Designing a minibinder against a Schistosoma CARD domain-containing protein

The target, a CARD domain-containing protein from Schistosoma or possibly one domain of it: MTASLPKIEVMRFDGSPLKFWTFIKGFKANIADRVEDDTQKLMYLIHYCEGAAKDAIEHCVLLPEREGYTKAISILHEQFGKPHDIVEAFLT

The starting design, a 70-residue minibinder: HHHSSEEEEEERRELIRFLEKSMRFFERLIERLERMKDRSSDVRLARRLERIIRGMRKFIKMLEEEVEEQ

Co-folded model of the target and the binder:
């Protein structure tokens, strides 16, 4: 149907700290910057998260519409993207 | 090794499974939110839940359309 773009992007995030910044930058560039509705941004974010990452943010749908997406990004950063987490994952 | 068309078919099936799994996730979440809305005596909360549910249904429809394009 749609001709695939030649570029393959990793849009799934399972909570691995080594992948956090690649995922966040890719998500913002490919999805969040194109979608104006914060509720839809949150739906896309949950859609592309898996495992522990999805579990951590799914409750954000209950937050006010302008706060849910921002809070979800904050949660992912807090739980998976701190420098300590990235360094620890790299060393193991 | 694999033919190009065989790899494309397998990638398509994996994408469909991913989309359908996500649709089921949001459908189950909508069911919980519908029950919360129906039990609520707070009109403001019920209106918020209805807006949230409507947004999720819109997202599910987008996923359905994506499946149909495969």
């Amino acid at each position: 149907m749609t001709a695939s773009l030649p570029k393959i992007e990793v849009m799934r995030f399972d909570g691995s700290p080594l992948k956090f910044w690649t995922f966040i930058k890719g998500f913002k560039a490919n999805i969040a910057d194109r979608v104006e509705d914060d509720t839809q941004k949150l739906m896309y974010l949950i859609h592309y998260c898996e495992g522990a990452a999805k579990d951590a943010i799914e409750h954000c749908v209950l937050l006010p519409e302008r706060e849910g997406y921002t809070k979800a990004i904050s949660i992912l950063h807090e739980q998976f993207g701190k420098p300590h987490d990235i360094v620890e994952a790299f060393l193991t | 090794h694999h033919h190009s068309s065989e790899e494309e078919e397998e990638e398509r099936r994996e994408l469909i499974r991913f989309l359908e799994k996500s649709m089921r996730f949001f459908e189950r979440l909508i069911e919980r939110l519908e029950r919360m809305k129906d039990r609520s005596s707070d009109v403001r909360l019920a209106r918020r839940l209805e807006r949230i549910i409507r947004g999720m249904r819109k997202f599910i429809k987008m996923l359905e359309e994506e499946v149909e394009e495969q």

Two binder helices face a largely helical site on the target. It includes hydrophobic Met43, Ile46, Val61 and Leu62, the rings of Tyr44 and His47, and charged Arg12, Asp37, Lys54, Glu58 and Glu65. All structures and outcomes here are model predictions, untested by experiment. Mutations always refer to the binder, and each mutant is compared with the working design, the best so far.

Problem. What does R32T + R48I, one mutation in each helix, do to the starting design?

Solution. The modelled interaction gets much weaker, with no reliable binding arrangement. Arg32 only grazed target Glu58, while Arg48 hydrogen-bonded to the backbone of target Leu62. Isoleucine's side chain cannot make that bond, a plausible cause, though the mutations are not separated.

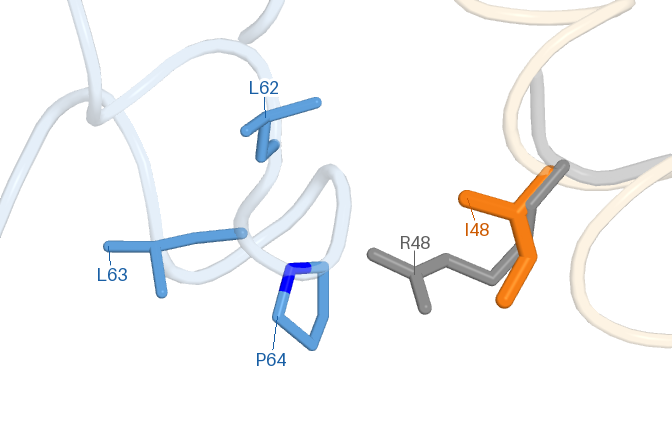
R48I overlaid on the earlier pose near target Leu62, Leu63 and Pro64, with the old side chain gray, the new one orange and target residues blue. The close-ups each come from a single predicted structure, whose polar contacts are dashed; the text counts only contacts that most of the models share.

Problem. How does F18Y + L49S, again spanning both helices, fare?

Solution. The calculation disfavors it. Tyr18 keeps target Arg12 and His47, trades Tyr48 for Ile8 and Glu50, and hydrogen-bonds to the His47 backbone. Ser49 gives up leucine's light touch on target Leu62. Either mutation could be responsible.

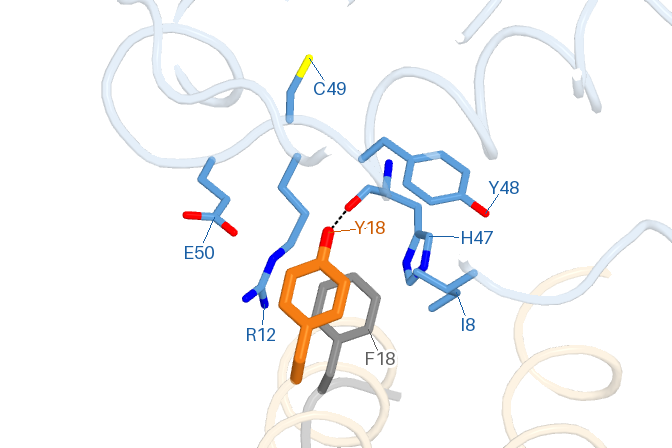
F18Y with target Ile8, Arg12, His47, Tyr48 and Glu50.

Problem. What follows from F26L in the first helix?

Solution. A far weaker binder is expected. Phe26 rested against target Met43, Ile46 and His47, and the mutant has no dependable placement. Leucine is hydrophobic too, so the ring's size and flat shape probably matter.

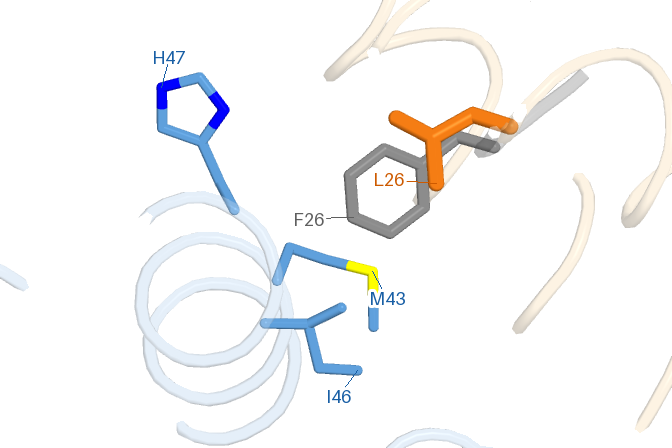
F26L overlaid on the earlier pose, with target Met43, Ile46 and His47.

Problem. What about E9A + F25W, both in the first helix?

Solution. The modelled interaction gets stronger, and this mutant becomes the working design. Neither residue at position 9 steadily touches the target. Trp25 meets the same target residues as phenylalanine, Ile46, Lys54 and Glu58. Its broader ring may cover them better, but Ala9 could also contribute.

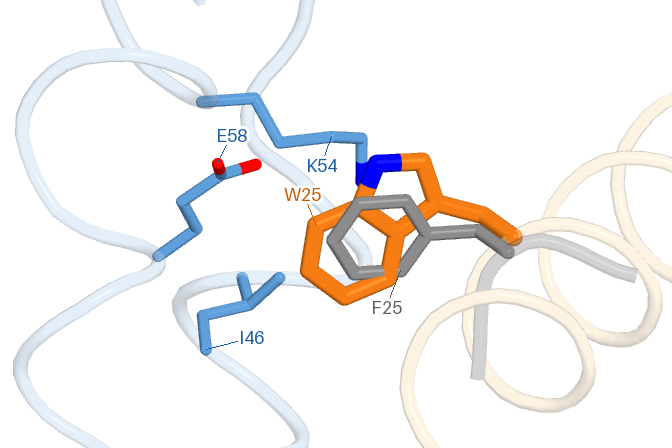
F25W with target Ile46, Lys54 and Glu58.

Problem. How does M62I in the second helix compare?

Solution. It is favored by the calculation and carried forward. Methionine leaned on target Tyr44, whereas isoleucine only brushes Thr2, Gln40 and Tyr44. Binder Leu63 now reaches target His47, so the benefit may be indirect.

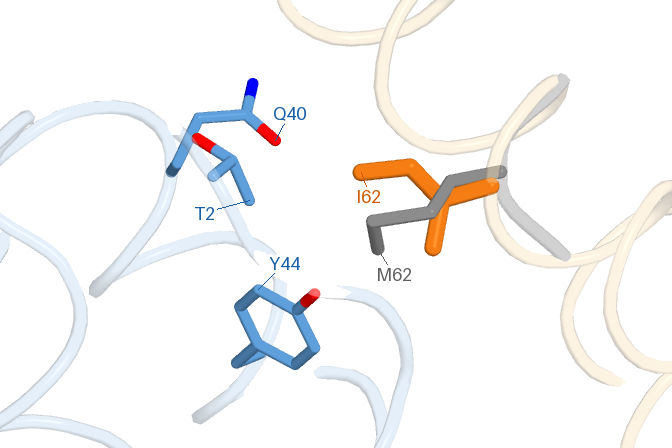
M62I with target Thr2, Gln40 and Tyr44.

Problem. What happens with F26P?

Solution. Predicted binding becomes much weaker, and the model cannot place the binder with confidence. Proline removes the ring lying against target Met43 and Ile46, as leucine did, and may also distort the helix.

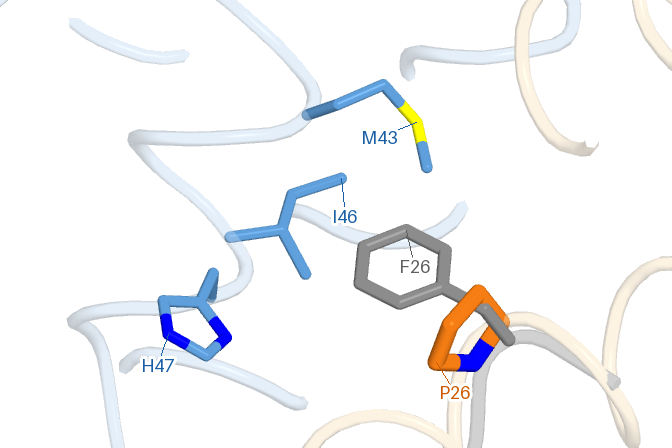
F26P overlaid on the earlier pose, with target Met43, Ile46 and His47.

Problem. What does F18N do in the first helix?

Solution. The calculation strongly disfavors it. Phenylalanine touched target Arg12, His47 and Tyr48, but the small, polar asparagine retains only Arg12. Binder Gly55 also loses its backbone hydrogen bond to target Gln40. In this design, the lost packing apparently goes uncompensated.

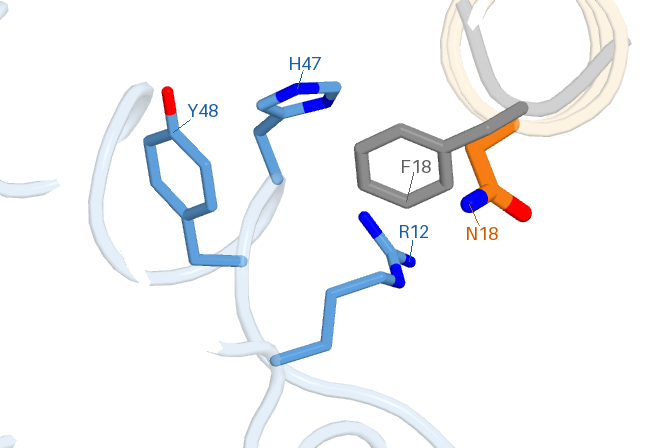
F18N with target Arg12, His47 and Tyr48.

Problem. What is the effect of G55K in the second helix?

Solution. The modelled interaction is essentially unchanged, so the working design stays. In place of glycine's backbone bond to target Gln40, lysine forms salt bridges with Asp37 and Glu65 and lies against Thr39. Binder Met36 gains target Leu62, but binder Ser22 stops packing against target His47. Gains and losses may cancel.

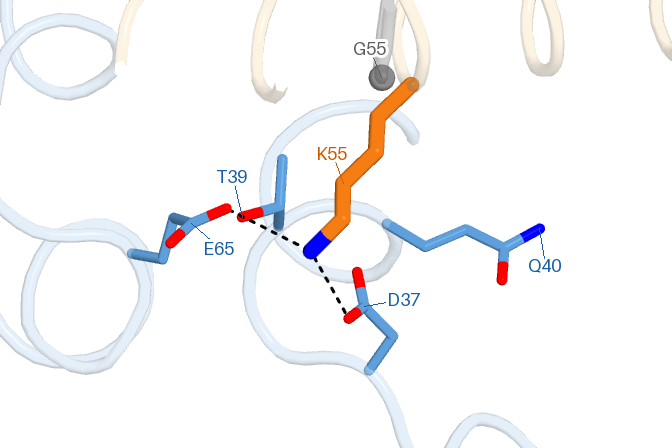
G55K with target Asp37, Thr39, Gln40 and Glu65.

Problem. How does I52L, also in the second helix, turn out?

Solution. This mutant is expected to be a stronger binder and becomes the working design. Isoleucine merely skimmed target Val61 and Leu62. Leucine settles against Val61, and binder Arg51 gains packing with target Glu65. The two side chains are equal in size, so branching probably decides the fit.

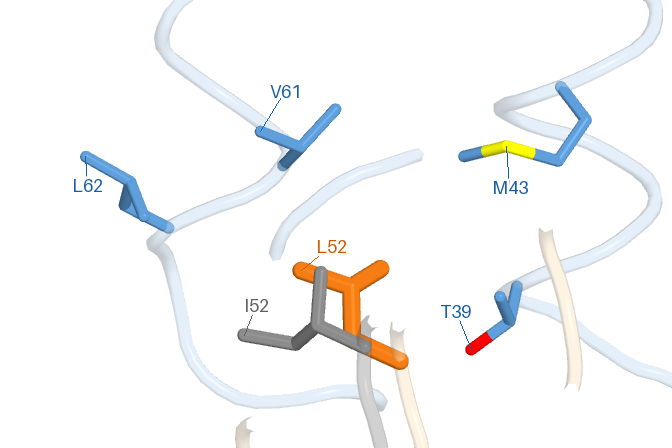
I52L with target Thr39, Met43, Val61 and Leu62.

Problem. What comes of L15N + F18N in the first helix?

Solution. The modelled interaction weakens. Position 15 has no lasting target contact either way. Asn18 keeps target Arg12 but loses His47, which binder Phe26 also releases. Thinner coverage of that histidine may be the cost.

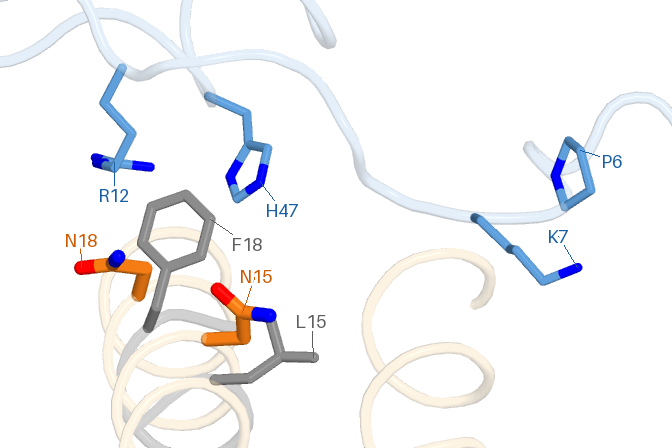
L15N + F18N with target Pro6, Lys7, Arg12 and His47.

Problem. How does F18N + G55K + M56T perform?

Solution. The calculation favors it, and all three mutations are kept. Asn18 again holds only target Arg12. Lys55 contacts target Asp37 and Thr39 and forms salt bridges with Asp37 and Glu65, this time preserving the backbone bond to Gln40. Thr56 touches target Met43, as methionine did. Binder Trp25 gains a hydrogen bond to target Glu58, while binder Phe26 and Arg51 lose packing with His47 and Glu65 respectively.

Earlier, F18N alone was disfavored and G55K alone was neutral. Perhaps the smaller Thr56 lets the helices settle differently, but it is never tested alone, so the credit belongs to the combination.

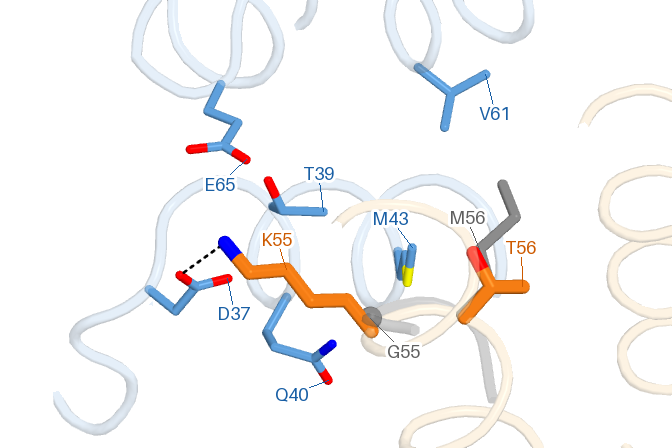
G55K and M56T with target Asp37, Thr39, Gln40, Met43 and Glu65.

Problem. What does S22A do in the first helix?

Solution. A much weaker binder is predicted. Serine both touched and hydrogen-bonded to target His47, which alanine scarcely reaches. Binder Asn18 also loses target Arg12. New contacts from binder Leu63 and Glu69 to target Leu5 and Lys7 do not compensate, suggesting that the hydroxyl is an anchor.

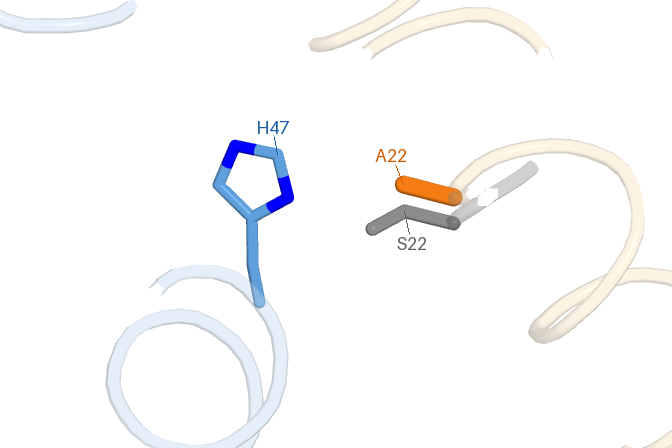
S22A with target His47.

Problem. What happens with the reversal I62M?

Solution. Predicted binding hardly moves, and Ile62 stays. Methionine exchanges faint contacts with target Ala3, Leu5, Gln40 and Tyr44 for firmer packing on Tyr44, while binder Leu63 loses target His47. Isoleucine's earlier advantage seems to depend on the surrounding design.

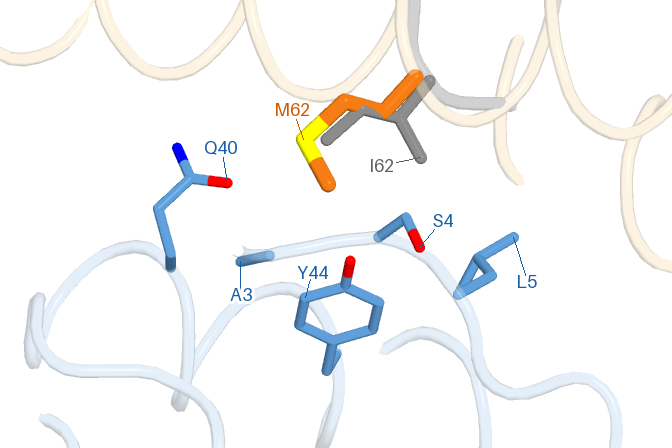
I62M with target Ala3, Leu5, Gln40 and Tyr44.

Problem. How does E66R, late in the second helix, fare?

Solution. The calculation shows no real preference, so it is not adopted. Glutamate lay against target Leu5, whereas arginine grazes Pro6, Lys7 and Ile8. Binder Lys55 loses its backbone bond to target Gln40. Charge at position 66 appears to matter little.

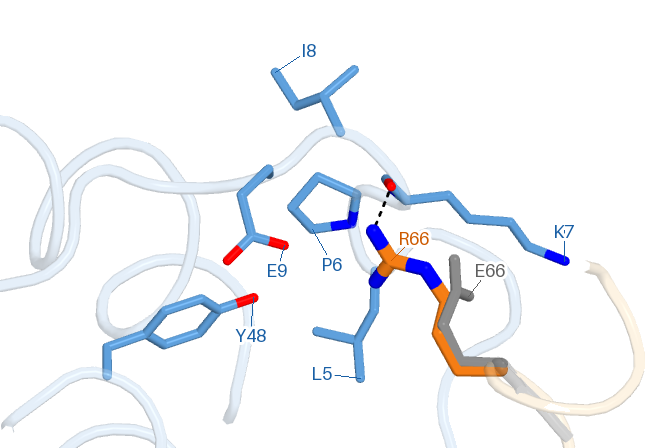
E66R with target Leu5, Pro6, Lys7 and Ile8.

Problem. What results from L29W + I62L, one in each helix?

Solution. The modelled interaction gets far weaker. Trp29 adds target Leu62 to the existing Val61 contact, and the new leucine stays as loosely engaged as isoleucine was. Binder Lys55 loses its packing with target Asp37 and its bond to Gln40. The bulky tryptophan might displace the binder, but neither mutation is isolated.

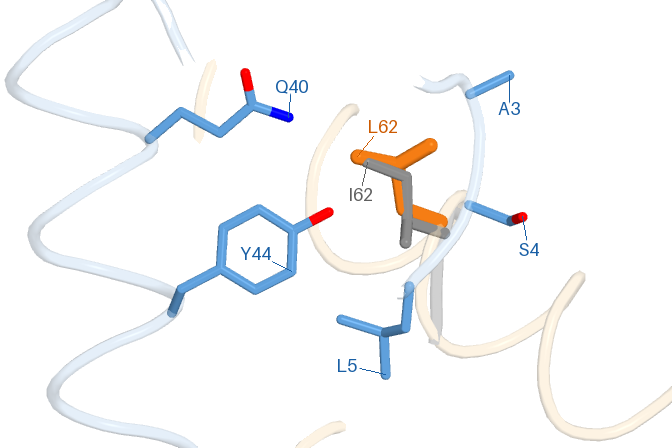
I62L with target Ala3, Ser4, Leu5, Gln40 and Tyr44.

Problem. And L15N + E66Q?

Solution. Expected binding is about the same, leaving the working design in place. Position 15 still has no steady partner, and Gln66 swaps target Leu5 for a slight touch on Tyr44. Both positions seem tolerant.

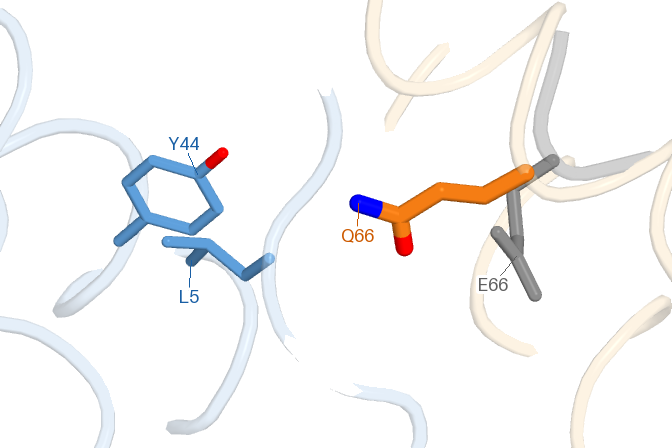
E66Q with target Leu5 and Tyr44.

Problem. What does L33M + T56L, across the two helices, do?

Solution. It is heavily disfavored by the calculation. Met33 engages target Leu62 more than leucine did, and Leu56 retains threonine's contact with target Met43. Binder Lys55 again loses Asp37 packing and the Gln40 bond. Crowding is possible, but the contacts do not explain so large a drop.

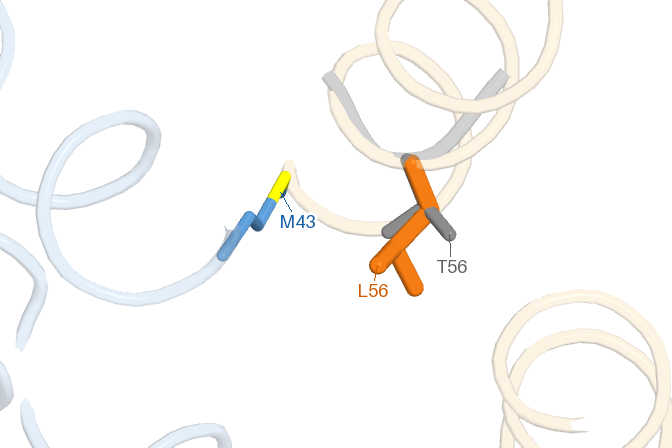
T56L with target Met43.

Problem. How does M23I + K55A + E69A compare?

Solution. The modelled interaction holds roughly level, and the mutant is set aside. Positions 23 and 69 have no steady partners before or after. Ala55 just brushes target Thr39 and Met43, giving up both salt bridges and the Gln40 bond. Those interactions therefore look dispensable, unless the other mutations compensate.

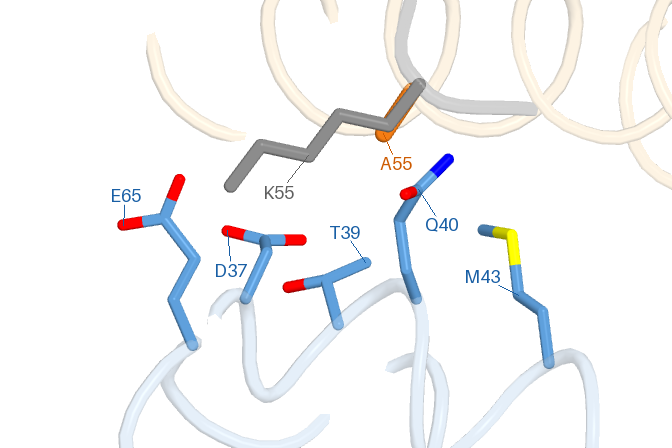
K55A with target Asp37, Thr39, Gln40, Met43 and Glu65.

Problem. What about K55L + F59W in the second helix?

Solution. This mutant is expected to be a much weaker binder, and no trustworthy complex emerges. Leucine cannot form lysine's salt bridges to target Asp37 and Glu65, and tryptophan enlarges a ring that sat against Met43, Tyr44 and His47. Since the Ala55 mutant was tolerated, poor fit seems likelier than lost charge, though either mutation could cause it.

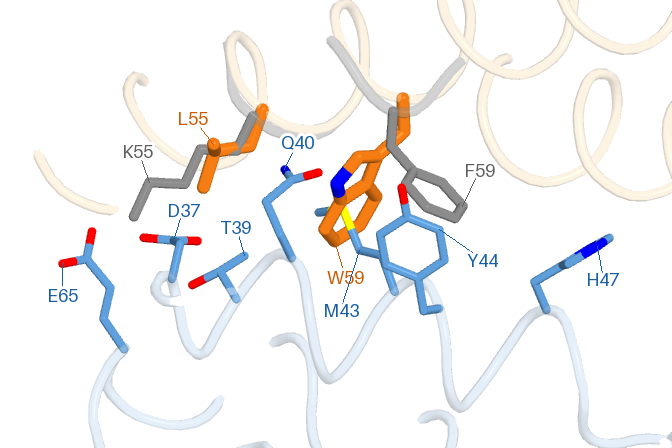
K55L + F59W overlaid on the earlier pose, with target Asp37, Met43, Tyr44, His47 and Glu65.

The best design overall carries E9A + F18N + F25W + I52L + G55K + M56T + M62I. It is predicted to be a far stronger binder than the start, with a confidently modelled interface.

Its sequence: HHHSSEEEAEERRELIRNLEKSMRWFERLIERLERMKDRSSDVRLARRLERLIRKTRKFIKILEEEVEEQ

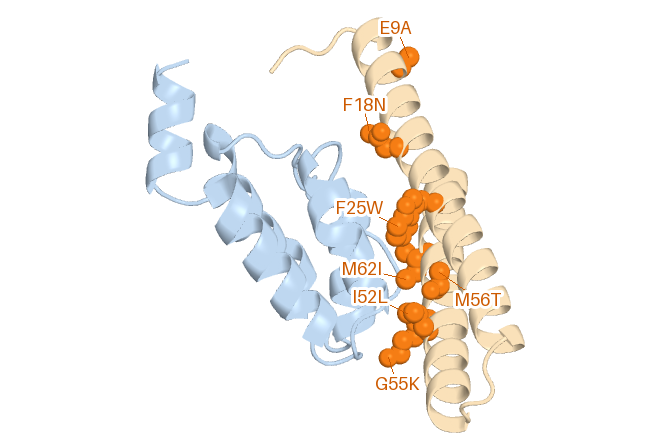
The final complex, with the target pale blue, the binder pale orange and side chains that differ from the start as orange spheres.

The predictions favor a binder that covers target Met43, Ile46, Tyr44 and His47 with phenylalanines at positions 26 and 59, and offers His47 a hydrogen bond from Ser22. Around this center they favor Trp25 against target Ile46, Lys54 and Glu58, leucines at 29 and 52 against target Val61, and Arg48 reaching the backbone of target Leu62. Asn18, Lys55 and Thr56 are favored as a set, although the salt bridges from Lys55 appear optional. Binder positions 15, 23, 66 and 69 seem permissive, and 62 accepts isoleucine or methionine.

The calculations argue against replacing the ring at 26, removing the hydroxyl at 22, or introducing Asn18 without its partners. They also counsel caution with tryptophan at 29 or 59 and leucine at 55 or 56, each seen only in a strongly disfavored pair. On this target, the predictions reward shape fit more consistently than added contacts.